Researcher: The target is an Activator of HSP90 ATPase 1 family protein from Bacteroidota: MDRTKIELEYIFRASPALLYTFFTTPAALVRWFCDEVDINGTTYTFVWSGSEEVAELVEDIENELVRFEFEDYEPGEYLELKMEKSPVTGETILTITDFCDADEVDDQRQLWDSQMKQLRQETGG

The starting nanobody is: QVQLVESGGGLVQAGGSLRLSCAASGFPKSRAVMHWYRQAPGKEREWVAAINWRSGKTHYADSVKGRFTISRDNAKNTVYLQMNSLKPEDTAVYYCNVQYMFTPSDANSYWGQGTQVTVSS

This is the structural model for those sequences.
């Protein structure tokens, strides 16, 4: 199946600093992203419904960018969360880069939309 | 929309085998962790087995380890539960369930209607 990159943008009232903690801190990650997570250095072991999934944090720019490479993604693929504060509105622009099968693009977008609604609720809007 | 349809249940003697099927559609399988749960009359629903669709990693409840095998067939969009050495205490309605990675399991969880398995002594 052909693999494709997707990029999605979302607007948050939460600061880049607050969002960054929600992408890198176990206590915050379990509120929106996973059931459990254990961090050992740059190795993140996430749990979903008892299933352990390992990712490496390969880029980490505080308050700006977090990039994970999951073991079960194809080589060169990643999940990236990029945070920029708008100088005009003061809101945060969160850009999500992910990879998926080309025939799953619409489903992946819908799922990310739902997840970002949850993250927005957890971070105050 | 997510659709999960279980089949393959029935009546079987203790020591026998059954294979359950769960036909799955309407979701990005590459983010799915597929599960089998079961519920006996008067008991709480019990987790049985899981498979990560993309990676093929599997996990089992202690009560079924060595007797049950979960698998998937990508071409048929189907998850299987092969149940061997069945015991009367395996009698239950078996449910297929999908939960997505990147979200807590209690926030995004979809269930089939169930299929009855009855193991006679």

Modeller: All structures and outcomes here are computed predictions, untested by experiment.

Researcher: Numbering each chain sequentially, does P28V in CDR1 improve binding over the starting design?

Modeller: Yes, predicted binding improves, and this design becomes the parent. Like proline, valine rests against target E104, D107 and L111, but it loses Q108. These contacts don't explain the gain.

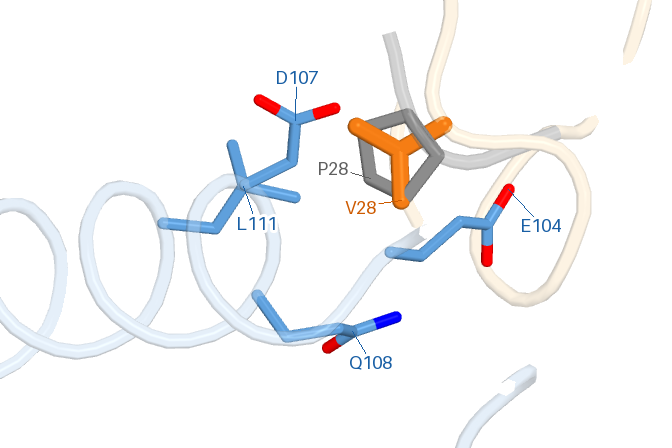
P28V, with the old side chain gray, the new one orange, and target E104, D107, Q108 and L111 blue. Only one of the repeated predictions is pictured each time, with dashes for its possible hydrogen bonds; the discussion ignores those that don't recur across predictions.

Researcher: Would swapping the parent for T103V, in CDR3, improve our hit?

Modeller: No, it's a lateral change in the predictions. Valine adds contact with target Q115 and keeps the hydrogen bonds to F33 and W48. Those use the binder's backbone, which may be why either side chain serves.

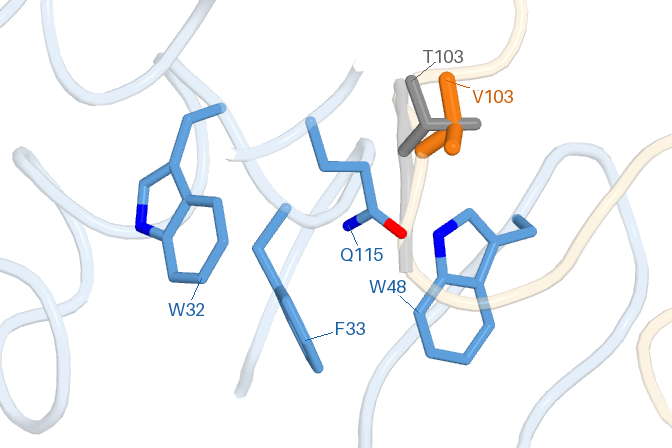
T103V beside target W32, F33, W48 and Q115.

Researcher: Would you expect Q99G in CDR3 to loosen the binder's hold?

Modeller: No, the modelled hold is about the same. Neither this parent's glutamine nor the glycine makes a lasting target contact, so there seems little to lose.

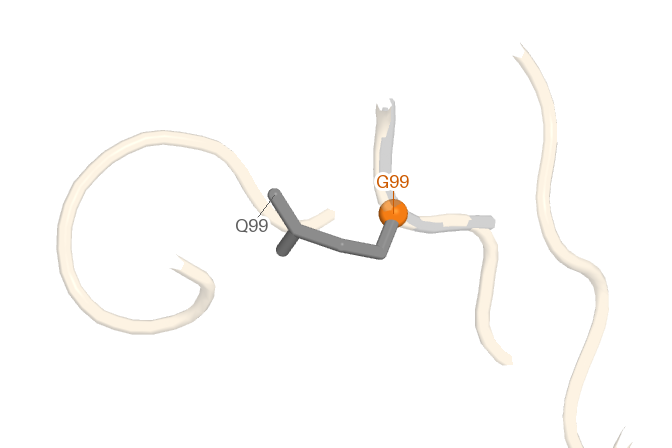
Q99G, with no target residue near enough to draw.

Researcher: Compared with the parent, does K57R in CDR2 bind better?

Modeller: No, predicted binding is on a par. Lysine forms a salt bridge with target E53 and a hydrogen bond to the E52 backbone, whereas arginine pairs with E71 and D72. This acidic patch apparently offers alternative partners for a positive charge.

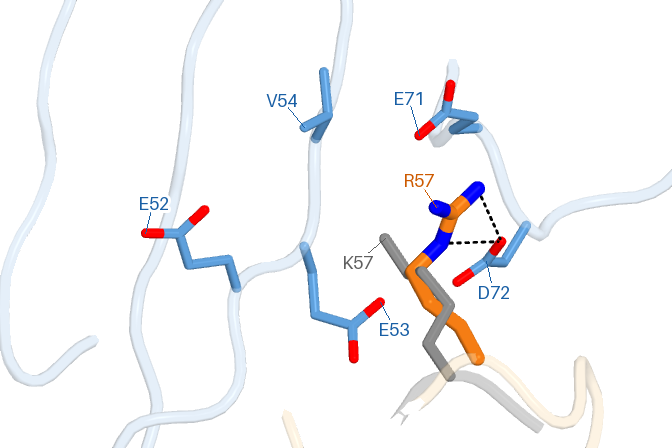
K57R among target E52, E53, E71 and D72.

Researcher: Would moving to R54G, in CDR2, give us a better binder?

Modeller: No, it's a predicted setback. Arginine lies against target E74, forms a salt bridge with it and hydrogen-bonds to the D72 backbone. Glycine loses all this, which probably outweighs relieving the like-charge encounter with target R3.

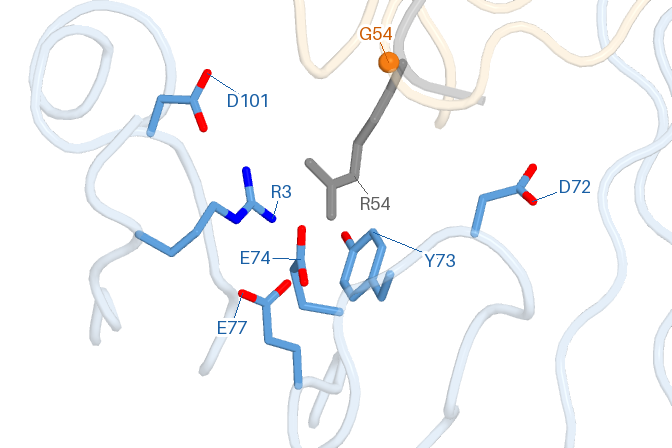
R54G near target R3, D72, Y73 and E74.

Researcher: Should P104R in CDR3 weaken the grip?

Modeller: No, the computed grip is essentially unchanged. Proline sits against target W32, F33 and C34. Arginine keeps W32, reaches the target's R31 and hydrogen-bonds to its V30 backbone, apparently an even trade.

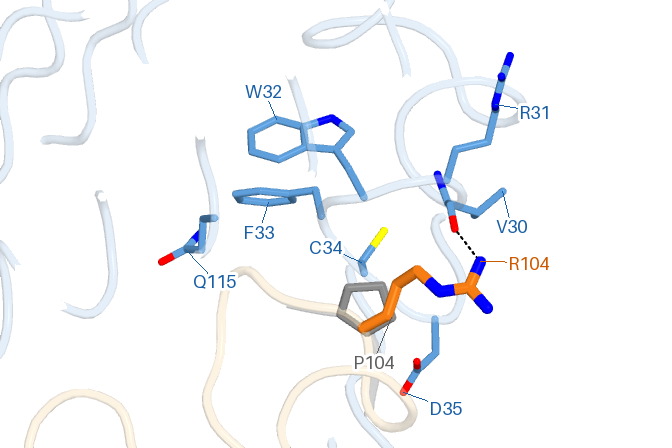
P104R alongside target V30, R31, W32, F33 and C34.

Researcher: Does R54I improve on the parent's binding?

Modeller: No, predicted binding declines. Isoleucine only brushes target R3, E74 and D101, losing arginine's salt bridge and hydrogen bond. Binder N52 and K57 also lose their bonds to target E53. Hydrophobic bulk seems no substitute for arginine's reach and charge.

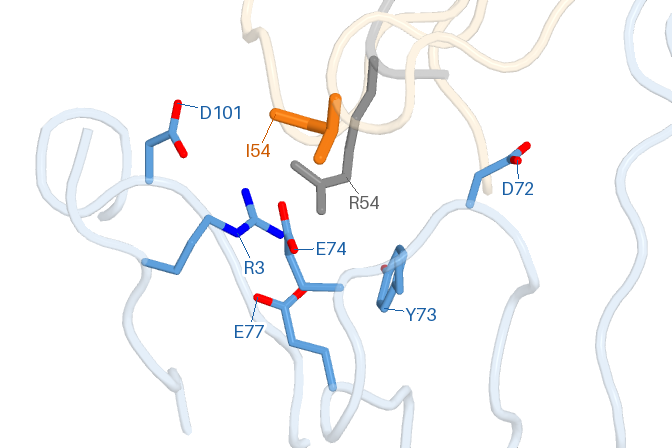
R54I near target R3, D72, E74 and D101.

Researcher: Would replacing the parent with K29R, in CDR1, be an improvement?

Modeller: No, it's a sideways move as modelled. The backbone hydrogen bond to target E104 stays, and arginine adds a salt bridge with target D103. Charge pairs can bring little when water competes for them, which may apply here.

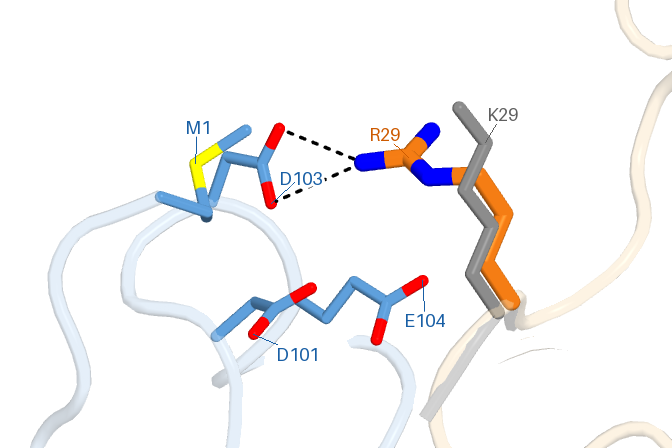
K29R near target D101, D103 and E104.

Researcher: Would you expect R31F in CDR1 to loosen the hold?

Modeller: Yes, the predicted hold loosens greatly. Arginine hydrogen-bonds to target Q108 and lies along Q108 and L111. Phenylalanine touches target C100 and Q108 but cannot make that bond. Binder V28 also loses target L111, and binder S30 its hydrogen bond to Q108, suggesting that arginine helps seat the whole loop.

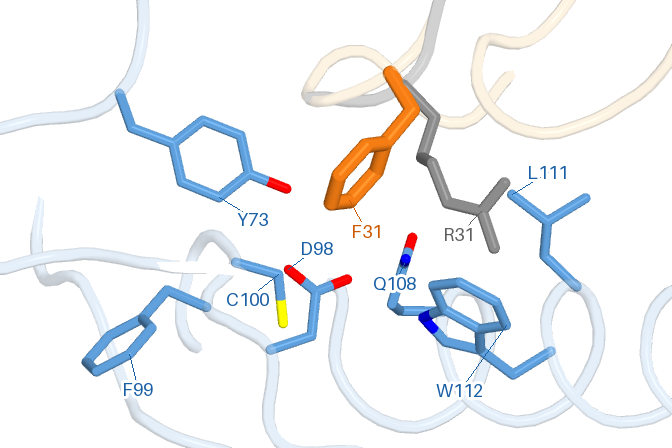
R31F with target C100, Q108, L111 and W112.

Researcher: Against the parent, is binding improved by M101N in CDR3?

Modeller: No, expected binding stays level. Methionine contacts target W48 and E53, while asparagine keeps W48 and hydrogen-bonds to E53. Binder K57 loses its links to target E52 and E53, possibly cancelling any benefit.

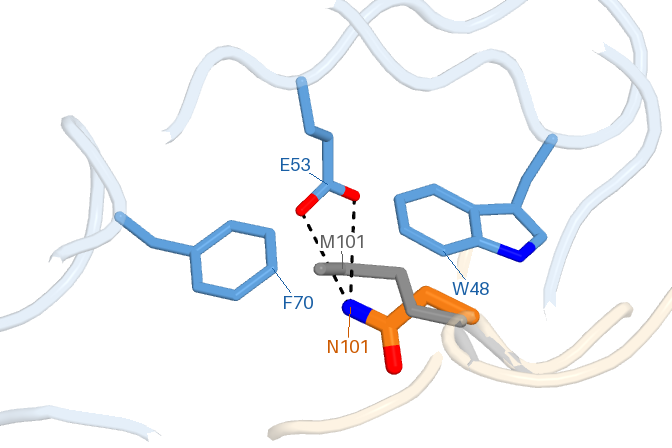
M101N beside target W48, E53 and F70.

Researcher: Would trading the parent for F102S, in CDR3, improve our hit?

Modeller: No, the prediction is a setback. Phenylalanine nestles among target F33, W48, F70, L79 and W112, with a backbone hydrogen bond to Q115. Serine touches only Q115, and contacts shift in the other binder loops. A small polar side chain presumably leaves this hydrophobic pocket unfilled.

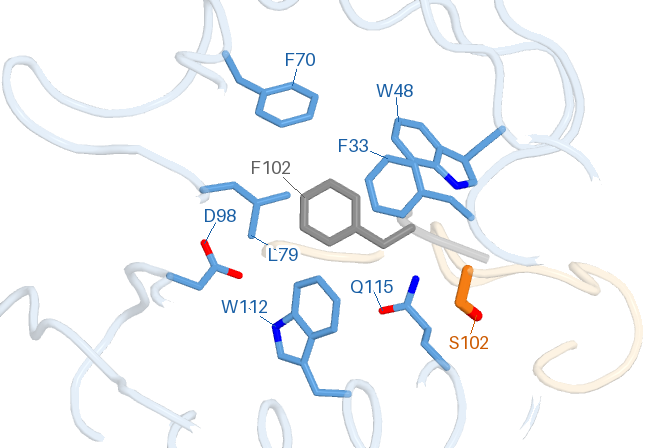
F102S amid target F33, W48, F70, L79, W112 and Q115.

Researcher: Is V28K likely to slacken the binder's grip?

Modeller: No, the modelled grip is much the same. Lysine keeps valine's contacts with target D107 and L111 but drops E104. Since both residues serve, the earlier gain may owe more to replacing proline than to valine itself.

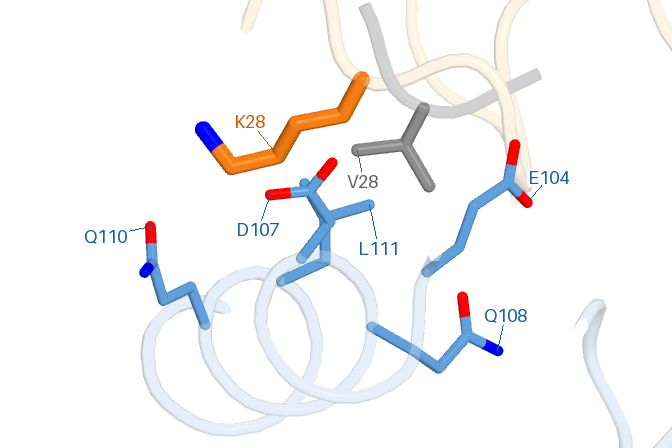
V28K near target E104, D107 and L111.

Researcher: Compared with the parent, does M101L bind better?

Modeller: Yes, computed binding improves, making P28V+M101L the parent. Leucine meets target W48 and E53 just as methionine does, so the partners alone don't explain it. Its branched hydrocarbon may fit the tryptophan better than flexible methionine or polar asparagine.

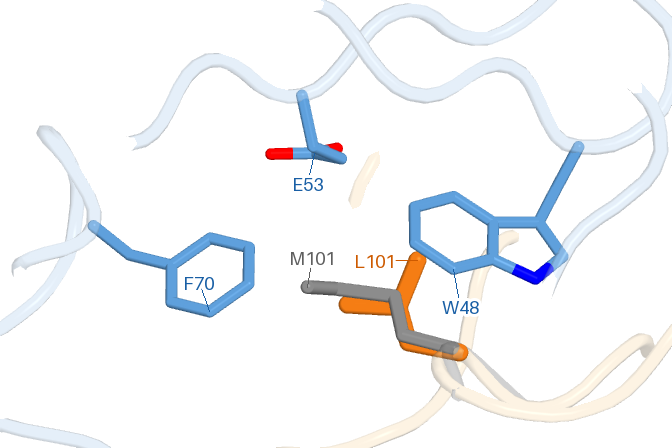
M101L beside target W48, E53 and F70.

Researcher: Would switching to V33L, in CDR1, give a better hit?

Modeller: Yes, it's a predicted improvement, and the substitution joins the parent. Valine only grazes target S51, whereas leucine settles against both S51 and W48. The extra length probably closes a gap beside the tryptophan.

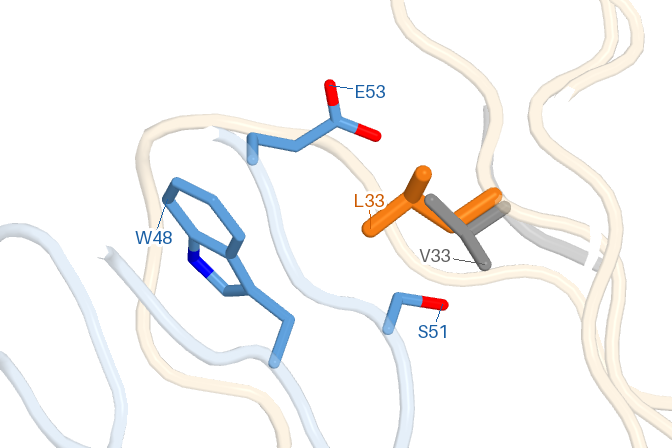
V33L beside target W48, S51 and E53.

Researcher: Would you expect T103V to loosen this parent's hold?

Modeller: No, the computed hold is about the same. The backbone bonds to target F33 and W48 persist, valine touches target Q115, and binder H35 gains contacts with target S49 and S51. Extra contacts need not mean a better design.

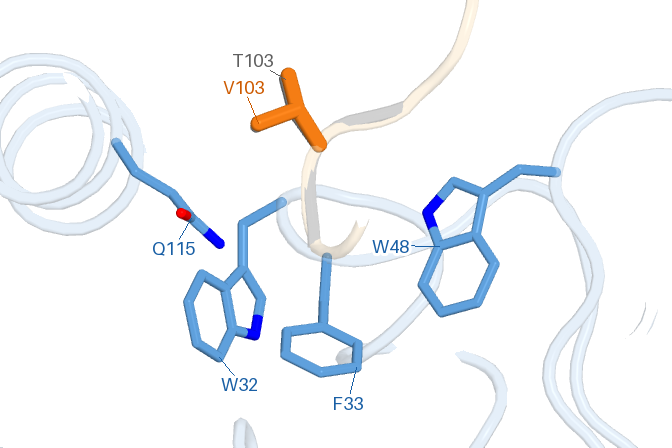
T103V with target W32, F33, W48 and Q115.

Researcher: Does R54V improve binding over the parent?

Modeller: No, predicted binding declines. Here arginine leans on target R3 and forms a salt bridge with E74, while valine finds no stable partner. As with glycine and isoleucine, losing the charge pair is a likely cause.

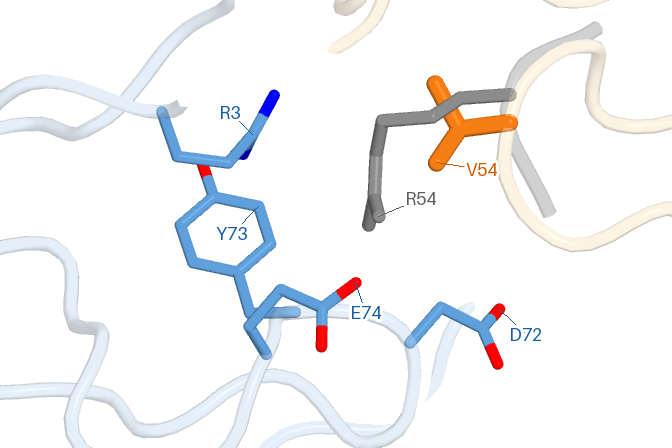
R54V near target R3, D72, Y73 and E74.

Researcher: Which design is best overall?

Modeller: P28V+V33L+M101L, predicted to be far better than the start, with a confidently modelled interface: QVQLVESGGGLVQAGGSLRLSCAASGFVKSRALMHWYRQAPGKEREWVAAINWRSGKTHYADSVKGRFTISRDNAKNTVYLQMNSLKPEDTAVYYCNVQYLFTPSDANSYWGQGTQVTVSS

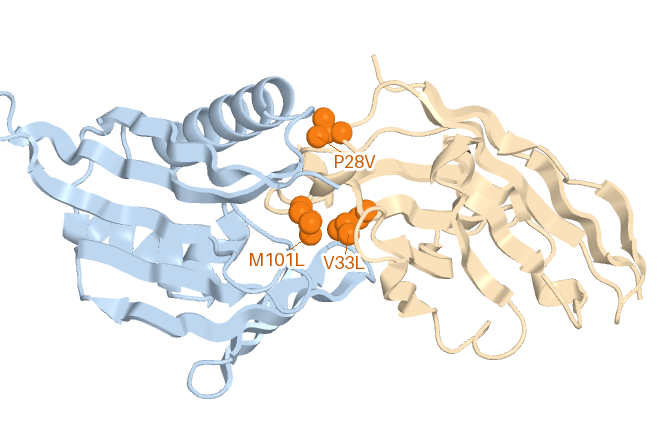
The final complex, with the target pale blue, the binder pale orange and the substituted side chains as orange spheres.

Researcher: What does this target want from a binder?

Modeller: The predictions favor a hydrophobic center, with binder F102 in the target's aromatic pocket and leucines at binder positions 33 and 101 against target W48. Around it, they favor arginines at binder positions 31, bonding to target Q108, and 54, pairing with target E74. Binder position 28 does better with valine than proline, and accepts lysine too. Position 57 takes lysine or arginine, and 103, bonding through its backbone, takes threonine or valine. The predictions argue against serine at 102, glycine, valine or isoleucine at 54 and, above all, phenylalanine at 31.